Student: The target is ribonuclease E inhibitor RraB, from Bacillales.

Target sequence: MSETIEELRQRESLDLETINALKKEGSNFEKEHYLEHYFFLKTESSIEEIARRLNDMGYDLYEPNLVEEDQQELFMFKVAKKCFIEPDMIFETTKYLTELAIQFGGSASCYDGWETQVIK

Starting nanobody: QVQLQESGGGLVQAGGSLRLSCAASGSTSSFVITGWYRQAPGKQRELLASILGGTSTNYADSVKDRFTISRDNAKNTVYLQINSLKPEDTAVYYCNSIDFVSTSYSETYWGQGTQVTVSS

Predicted complex (target, then binder):
């Protein structure tokens, strides 16, 4: 399965909102930012499939934590990588991560977006 | 520093079996992916099987009916049982470890390999 048109538009809209929030806070976009991406996954098998592929792409892999979401236990799995913040590059990145979430996590919502620290 | 040592290779007749071992020593994350790979002369290294935790396993289609990966946490050792061996299974077999981080960077470690030679 792939991302729907509505899911794509919402994803890119949320990416732009995050980028604009960083601009409002005065982040220096001439520097690389350490982007932290969040997955919520039901099984360790999903973590293994996603982690191995992202490790090959140079992502830092953080130990998952069990969390409770609506009375369901999920693994919160964080990955991170330095990159420059440019909208088209962010769209490509979050598209790929969402595709991994669909393929190995079972839905686009398994990818929960990204954040980073402001860099002055 | 993590070190990985493969063992259990050797010369075996077609139809035979071997159990390969990947013993880990040194400081490591409590959350790791261990993979078994092989490389025949003139070919690219290929992933055969991987394991996260004690039960989250993946196999290449080419070997899933004949190979079994398992983990003994007490011995910090991952095994690859390789059955119904064929001459085309002749290769150097490697293990690797993708160690997740809790506070710093993830790292990948490789063993030095163990030779498996299958005679007809």
């Amino acid at each position: 399965m792939s991302e729907t048109i509505e899911e794509l538009r919402q994803r890119e809209s949320l990416d732009l909102e995050t980028i604009n929030a960083l601009k409002k806070e005065g982040s220096n976009f001439e520097k690389e930012h350490y982007l932290e991406h969040y997955f919520f996954l039901k099984t360790e098998s999903s973590i293994e499939e996603i982690a191995r592929r992202l490790n090959d792409m140079g992502y830092d892999l953080y130990e998952p934590n069990l969390v409770e979401e609506d009375q369901q236990e999920l693994f919160m799995f964080k990955v991170a990588k330095k990159c420059f913040i440019e909208p088209d590059m962010i769209f490509e990145t979050t598209k790929y991560l969402t595709e991994l979430a669909i393929q190995f996590g079972g839905s686009a919502s398994c990818y929960d977006g990204w954040e980073t620290q402001v860099i002055k | 520093q993590v070190q990985l040592q493969e063992s259990g290779g050797g010369l075996v007749q077609a139809g035979g079996s071997l159990r390969l071992s990947c013993a880990a020593s040194g400081s490591t994350s409590s959350f790791v992916i261990t993979g078994w790979y092989r490389q025949a002369p003139g070919k690219q290294r290929e992933l055969l099987a991987s394991i996260l935790g004690g039960t989250s396993t993946n196999y290449a289609d080419s070997v899933k009916d004949r190979f079994t990966i398992s983990r003994d946490n007490a011995k910090n050792t991952v095994y690859l049982q390789i059955n119904s061996l064929k001459p085309e299974d002749t290769a150097v077999y490697y293990c690797n470890s993708i160690d997740f981080v809790s506070t710093s960077y993830s790292e990948t470690y490789w063993g030095q390999g163990t030779q498996v030679t299958v005679s007809s």

Tutor: All structures and binding effects here come from computation, not measurement.

Student: Numbering the nanobody sequentially, what happens on swapping its leucine 52 to phenylalanine and phenylalanine 100 to histidine?

Tutor: This mutant is predicted to be very harmful, with no reliable pose. In the starting design, Leu52 in CDR2 rests on the target's Glu44, Ile47 and Glu48. Phe100 in CDR3 nestles among the target's Ala51, Leu61, Tyr62, Glu63, Pro64 and Phe77. Polar histidine may suit that largely hydrophobic patch poorly, though the swaps aren't separated.

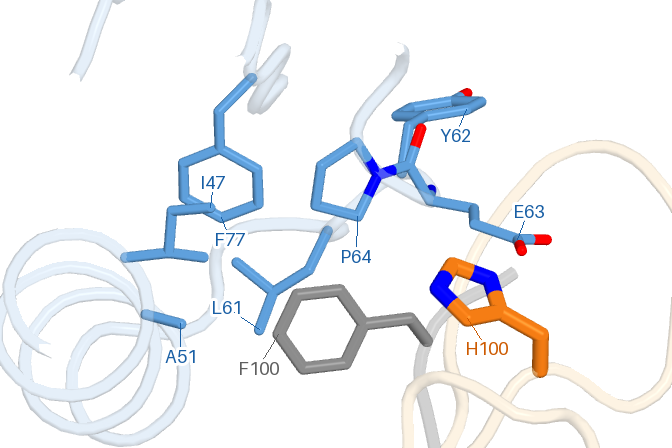
Phenylalanine 100 to histidine near target Leu61, Pro64 and Phe77, with the old side chain gray, the new orange and the target blue. Each close-up shows one of several predicted models, with close polar atoms joined by dashes; the text counts only contacts that most of the models share.

Student: What about valine 32 to arginine, leucine 52 to phenylalanine and threonine 108 to aspartate?

Tutor: Together they are predicted to be harmless but no help, so the starting design stays. Position 32 in CDR1 makes no lasting contact either way, and Phe52 covers the same residues as leucine. The binder's Gly54 and Thr55 gain hydrogen bonds to target Glu44, while CDR3 position 108 loses its bond to target Asn55. Since Phe52 is tolerated here, histidine looks the likelier problem earlier.

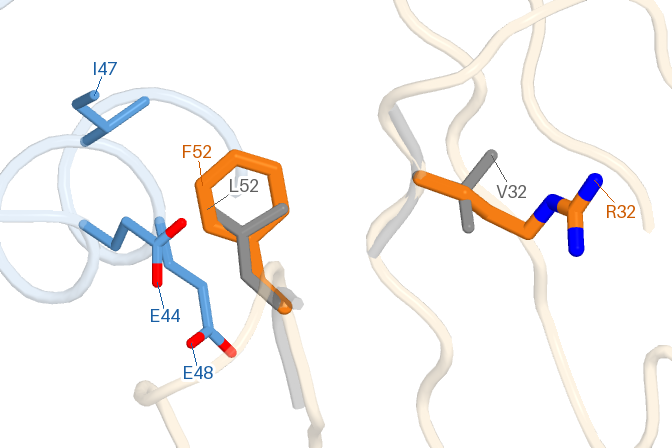
Leucine 52 to phenylalanine and valine 32 to arginine, with target Glu44, Ile47 and Glu48.

Student: And serine 56 to glutamine, phenylalanine 100 to glutamine and valine 101 to tyrosine?

Tutor: The combination is predicted to be severely harmful, and its placement is uncertain. Originally, Ser56 in CDR2 touches target Glu44, and Val101 in CDR3 pairs its backbone with those of target Leu61 and Glu63 while leaning on Tyr62. Losing the ring at 100 is a plausible cause.

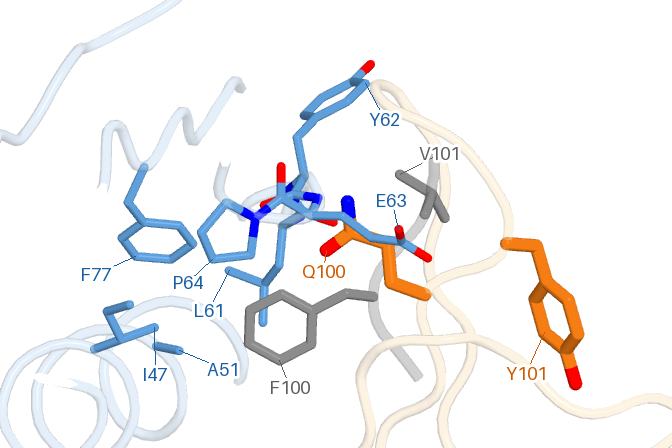
Phenylalanine 100 to glutamine and valine 101 to tyrosine, laid onto the earlier pose near target Leu61 through Pro64.

Student: How do asparagine 58 to aspartate and valine 101 to isoleucine fare?

Tutor: They are predicted to be harmful, leaving no trustworthy pose. Asn58 in CDR2 hydrogen-bonds to the target's Glu48 and Glu49. Aspartate would replace that donor with a negative charge facing acids, although the bulkier Ile101 could also contribute.

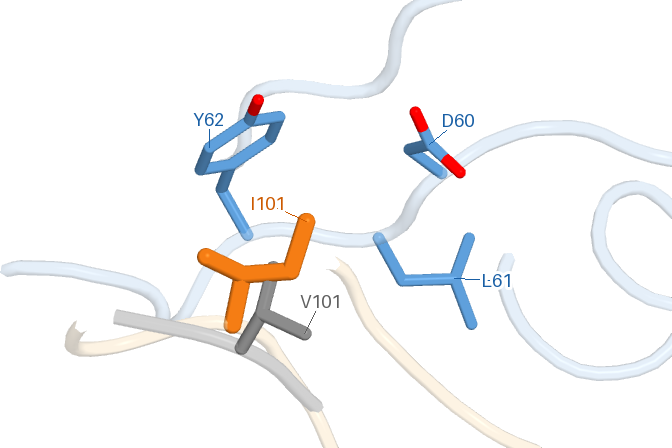
Valine 101 to isoleucine beside target Asp60, Leu61 and Tyr62.

Student: Suppose we swap threonine 55 to serine, serine 104 to glycine and threonine 108 to aspartate?

Tutor: That is predicted to be very helpful, and it becomes the best design so far. Ser104 in CDR3 only grazed target Tyr62, whereas Gly104 bonds to it through the backbone. The binder's Tyr105 now meets target Tyr34, and its Ser106 gains packing and a backbone bond with target Asp60. Asp108 bonds to target Asn55, as threonine did, and also rests against it. Position 55 has no stable contact before or after. Glycine's flexibility may let the loop settle closer, but no swap earns the credit alone.

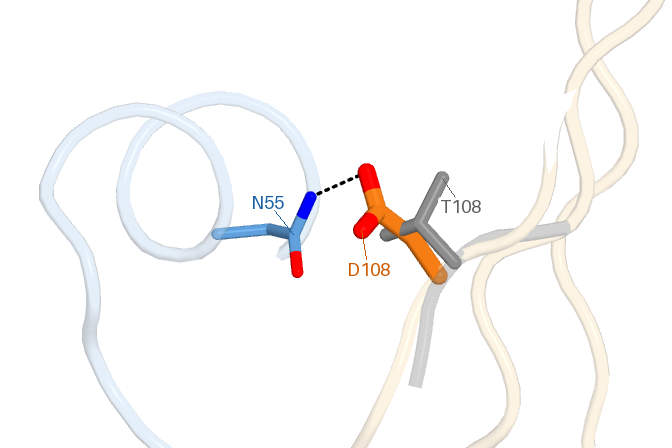
Threonine 108 to aspartate beside target Asn55.

Student: On that design, what about leucine 52 to phenylalanine with glycine 54 to isoleucine?

Tutor: The pair is predicted to be helpful, and both swaps carry forward into a new best design so far. Leu52 here reaches the target's Glu44 and Glu48, and the larger ring adds Ile47, a suitably hydrophobic partner. Ile54, unlike the glycine, makes a backbone hydrogen bond to Glu44, as does the binder's Ser55. Its Ser56 gains contact with target Ser45 and a bond to Glu48. CDR2 seems to sit more snugly along this helix.

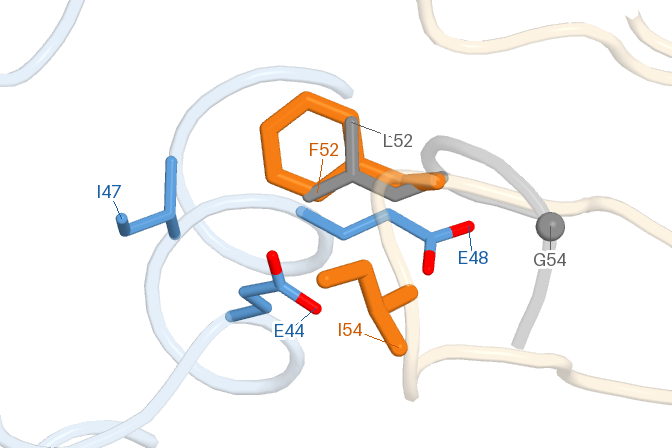
Leucine 52 to phenylalanine and glycine 54 to isoleucine, with target Glu44, Ile47 and Glu48.

Student: What do serine 102 to leucine and glycine 104 to phenylalanine do?

Tutor: They are predicted to be strongly harmful, with no dependable pose. Ser102 only brushes the target's Tyr62 and Glu63, but Gly104 bonds to Tyr62. Larger side chains may prevent the loop shape that allows this.

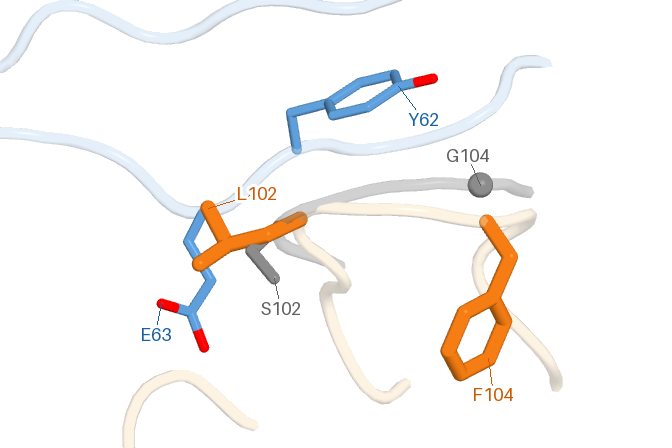
Serine 102 to leucine and glycine 104 to phenylalanine near target Tyr62 and Glu63.

Student: And isoleucine 54 to phenylalanine, valine 101 to arginine and tyrosine 105 to tryptophan?

Tutor: This set is predicted to be very harmful. The backbone bonds at 54 and 101 survive, but Arg101 loses valine's packing on target Tyr62. Trp105 keeps target Asp60 but loses Tyr34, and the binder's Ser106 lets go of Asp60. Side-chain fit in CDR3 apparently matters beyond backbone pairing.

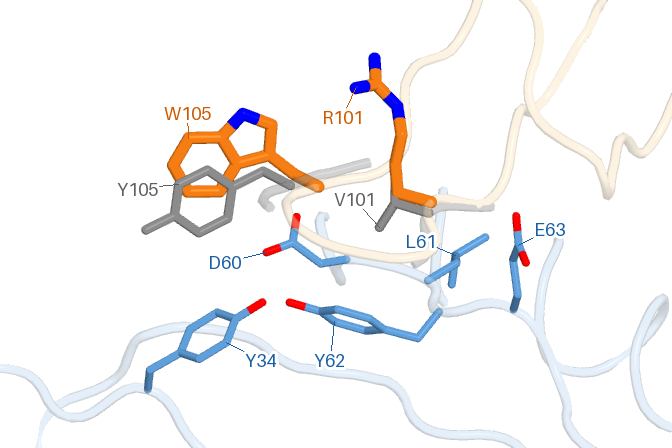
Valine 101 to arginine and tyrosine 105 to tryptophan, with target Tyr34, Asp60 and Tyr62.

Student: How about serine 56 to asparagine and aspartate 108 to tyrosine?

Tutor: The effect is predicted to be markedly harmful. Asn56 keeps serine's contacts, yet the binder's Ile54 and Ser55 lose their bonds to target Glu44. Tyr108 merely skims target Asn55, where aspartate made a hydrogen bond. Either loss could matter.

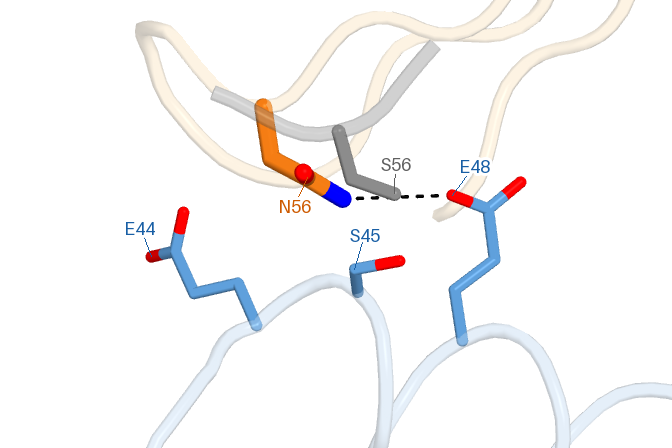
Serine 56 to asparagine beside target Glu44, Ser45 and Glu48.

Student: What of serine 30 to proline, phenylalanine 52 to tyrosine and isoleucine 98 to serine?

Tutor: No convincing pose emerges, and the mutant is predicted to be very harmful. Ser30 in CDR1 hardly meets target Glu63, but proline could reshape its loop. Tyr52 adds a hydroxyl near target Ile47, and Ser98 removes the CDR3 bulk that rests on target Arg52 and Asn55. The blame can't be divided.

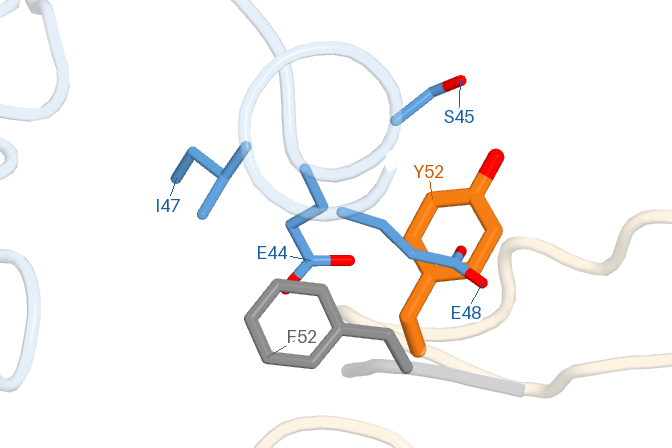
Phenylalanine 52 to tyrosine, laid onto the earlier pose near target Glu44, Ile47 and Glu48.

Student: And serine 29 to threonine with serine 56 to leucine?

Tutor: These are predicted to be highly harmful. Position 29 just grazes target Glu63 either way. Leu56 still touches the target's Glu44 and Ser45, but has no hydroxyl for Glu48. Asp108 gains some packing on target Asn55, while the binder's Ile54 and Ser55 lose their Glu44 bonds. That also happened with Asn56, suggesting that extra bulk here displaces CDR2.

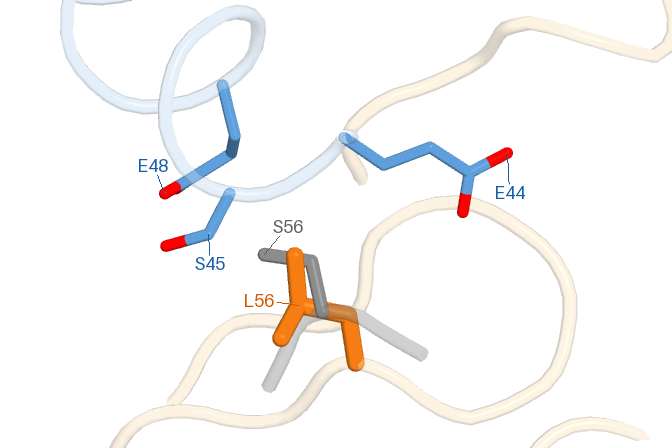
Serine 56 to leucine beside target Glu44, Ser45 and Glu48.

Student: What follows from phenylalanine 100 to glutamine, serine 102 to glycine and tyrosine 105 to phenylalanine?

Tutor: The trio is predicted to be very harmful, and its pose is unresolved. Glutamine again puts a polar group in Phe100's patch, which now includes target Ile47. The swaps at 102 and 105 each remove a hydroxyl, the latter near the target's Tyr34 and Asp60, and may add to the damage.

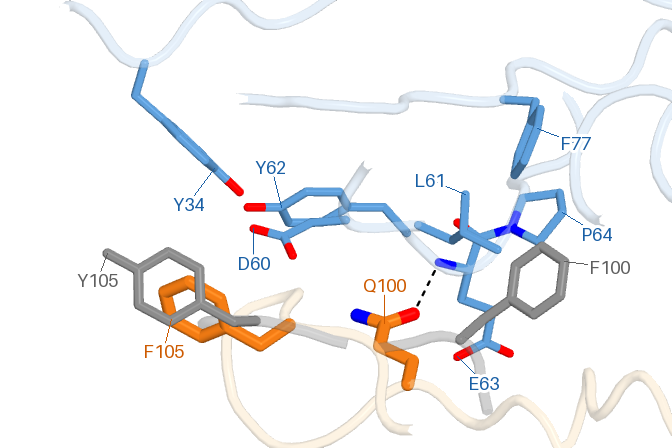
Phenylalanine 100 to glutamine and tyrosine 105 to phenylalanine, with target Tyr34, Asp60, Leu61 and Phe77.

Student: What about serine 50 to arginine and glycine 104 to tyrosine?

Tutor: They are predicted to be severely harmful, without a credible pose. Ser50 in CDR2 hydrogen-bonds to target Glu48. Arginine complements that charge, but may be too long, and target Arg52 is nearby. Tyrosine at 104 may disturb the loop, as suspected for phenylalanine.

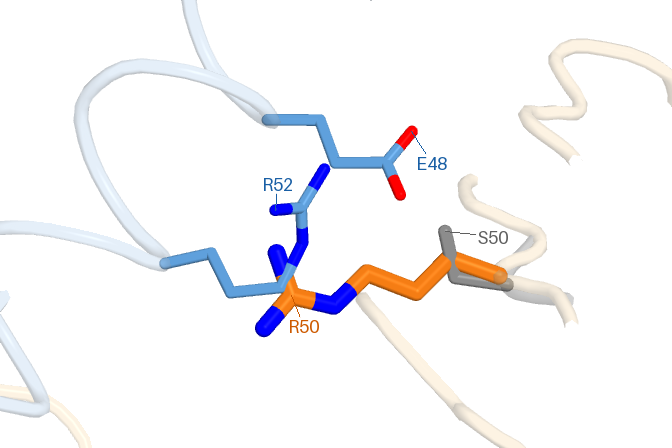
Serine 50 to arginine, laid onto the earlier pose near target Glu48 and Arg52.

Student: And serine 102 to glycine with serine 106 to aspartate?

Tutor: This pair is predicted to be very harmful. Position 102 stays marginal. Ser106 lies against the target's Asp60 and Leu61 and bonds to both, whereas Asp106 scarcely reaches them. The binder's Val101 also loses target Tyr62 and its Glu63 bond, and its Tyr105 loses target Tyr34. Repulsion from Asp60 may be prying CDR3 away.

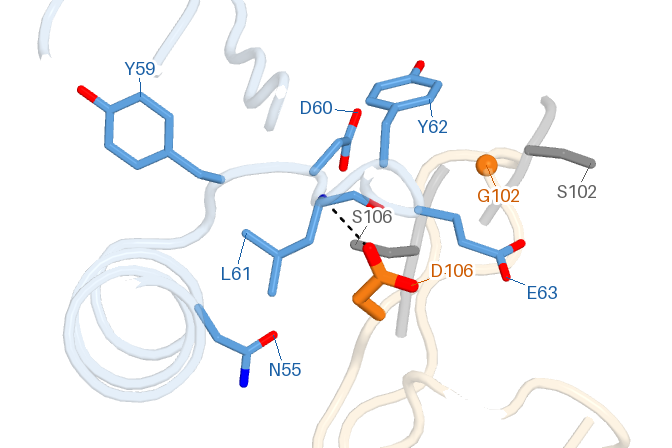
Serine 106 to aspartate and serine 102 to glycine, with target Asp60, Leu61 and Tyr62.

Student: How do isoleucine 51 to tyrosine, isoleucine 54 to lysine and phenylalanine 100 to tyrosine fare?

Tutor: They are predicted to be strongly harmful, with no settled placement. Ile51 has little contact with target Glu48, and Ile54 bonds through its backbone, so their contacts explain little. Tyr100 keeps the ring, but its hydroxyl may fit the hydrophobic patch badly.

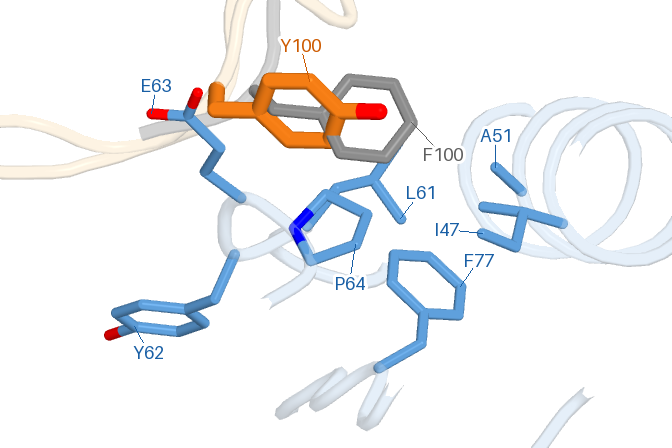
Phenylalanine 100 to tyrosine near target Ile47, Ala51, Leu61 and Phe77.

Student: What about serine 56 to alanine and serine 106 to aspartate?

Tutor: The mutant is predicted to be very harmful and lacks a reliable pose. Alanine is small but cannot make serine's bond to target Glu48, and Asp106 again brings a negative charge toward target Asp60.

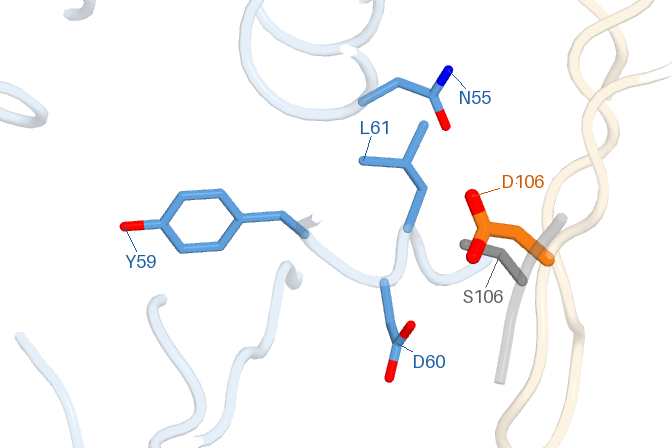
Serine 106 to aspartate near target Asn55, Asp60 and Leu61.

Student: And phenylalanine 31 to proline, serine 56 to valine and phenylalanine 100 to tyrosine?

Tutor: This combination is predicted to be severely harmful, with its pose in doubt. Proline removes the CDR1 ring lying on the target's Glu63 and Pro64, valine removes the hydroxyl at 56, and tyrosine adds one at 100. Any could be responsible.

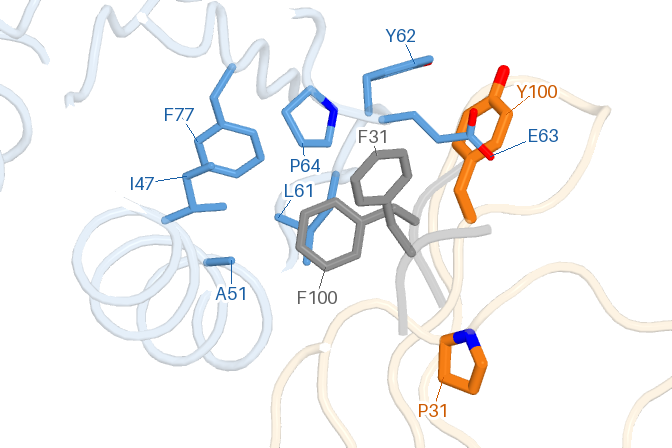
Phenylalanine 100 to tyrosine and phenylalanine 31 to proline, laid onto the earlier pose near target Glu63, Pro64 and Phe77.

Student: Which design comes out ahead?

Tutor: The one carrying Phe52, Ile54, Ser55, Gly104 and Asp108. It is predicted to bind far better than the start, with a confidently modelled interface.

Final nanobody: QVQLQESGGGLVQAGGSLRLSCAASGSTSSFVITGWYRQAPGKQRELLASIFGISSTNYADSVKDRFTISRDNAKNTVYLQINSLKPEDTAVYYCNSIDFVSTGYSEDYWGQGTQVTVSS

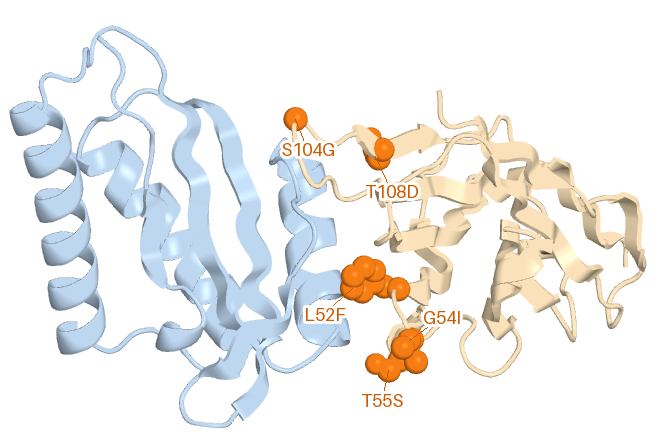
The final complex, with the target pale blue, the binder pale orange and the changed side chains as orange spheres.

Student: What does this target want from a binder?

Tutor: The predictions favor gripping the helix that runs through its Glu44 and Glu48, along with its loop from Asp60 to Pro64. Between them they favor the binder's Phe100 in the hydrophobic patch. Along the helix they favor Phe52 for packing, backbone bonds from 54 and 55 to Glu44, and small hydrogen-bond donors at 50, 56 and 58 for Glu48. Further along, Ile98 supplies packing and Asp108 a bond to target Asn55. Against the loop they favor Phe31, compact Val101, flexible Gly104, Tyr105 and a small, neutral Ser106.

They disfavor polar groups at 100, bulk at 50, 56 or 104, and negative charge at 58 or 106, which face target acids. Every mutant combines swaps, so these preferences for single positions remain inferences.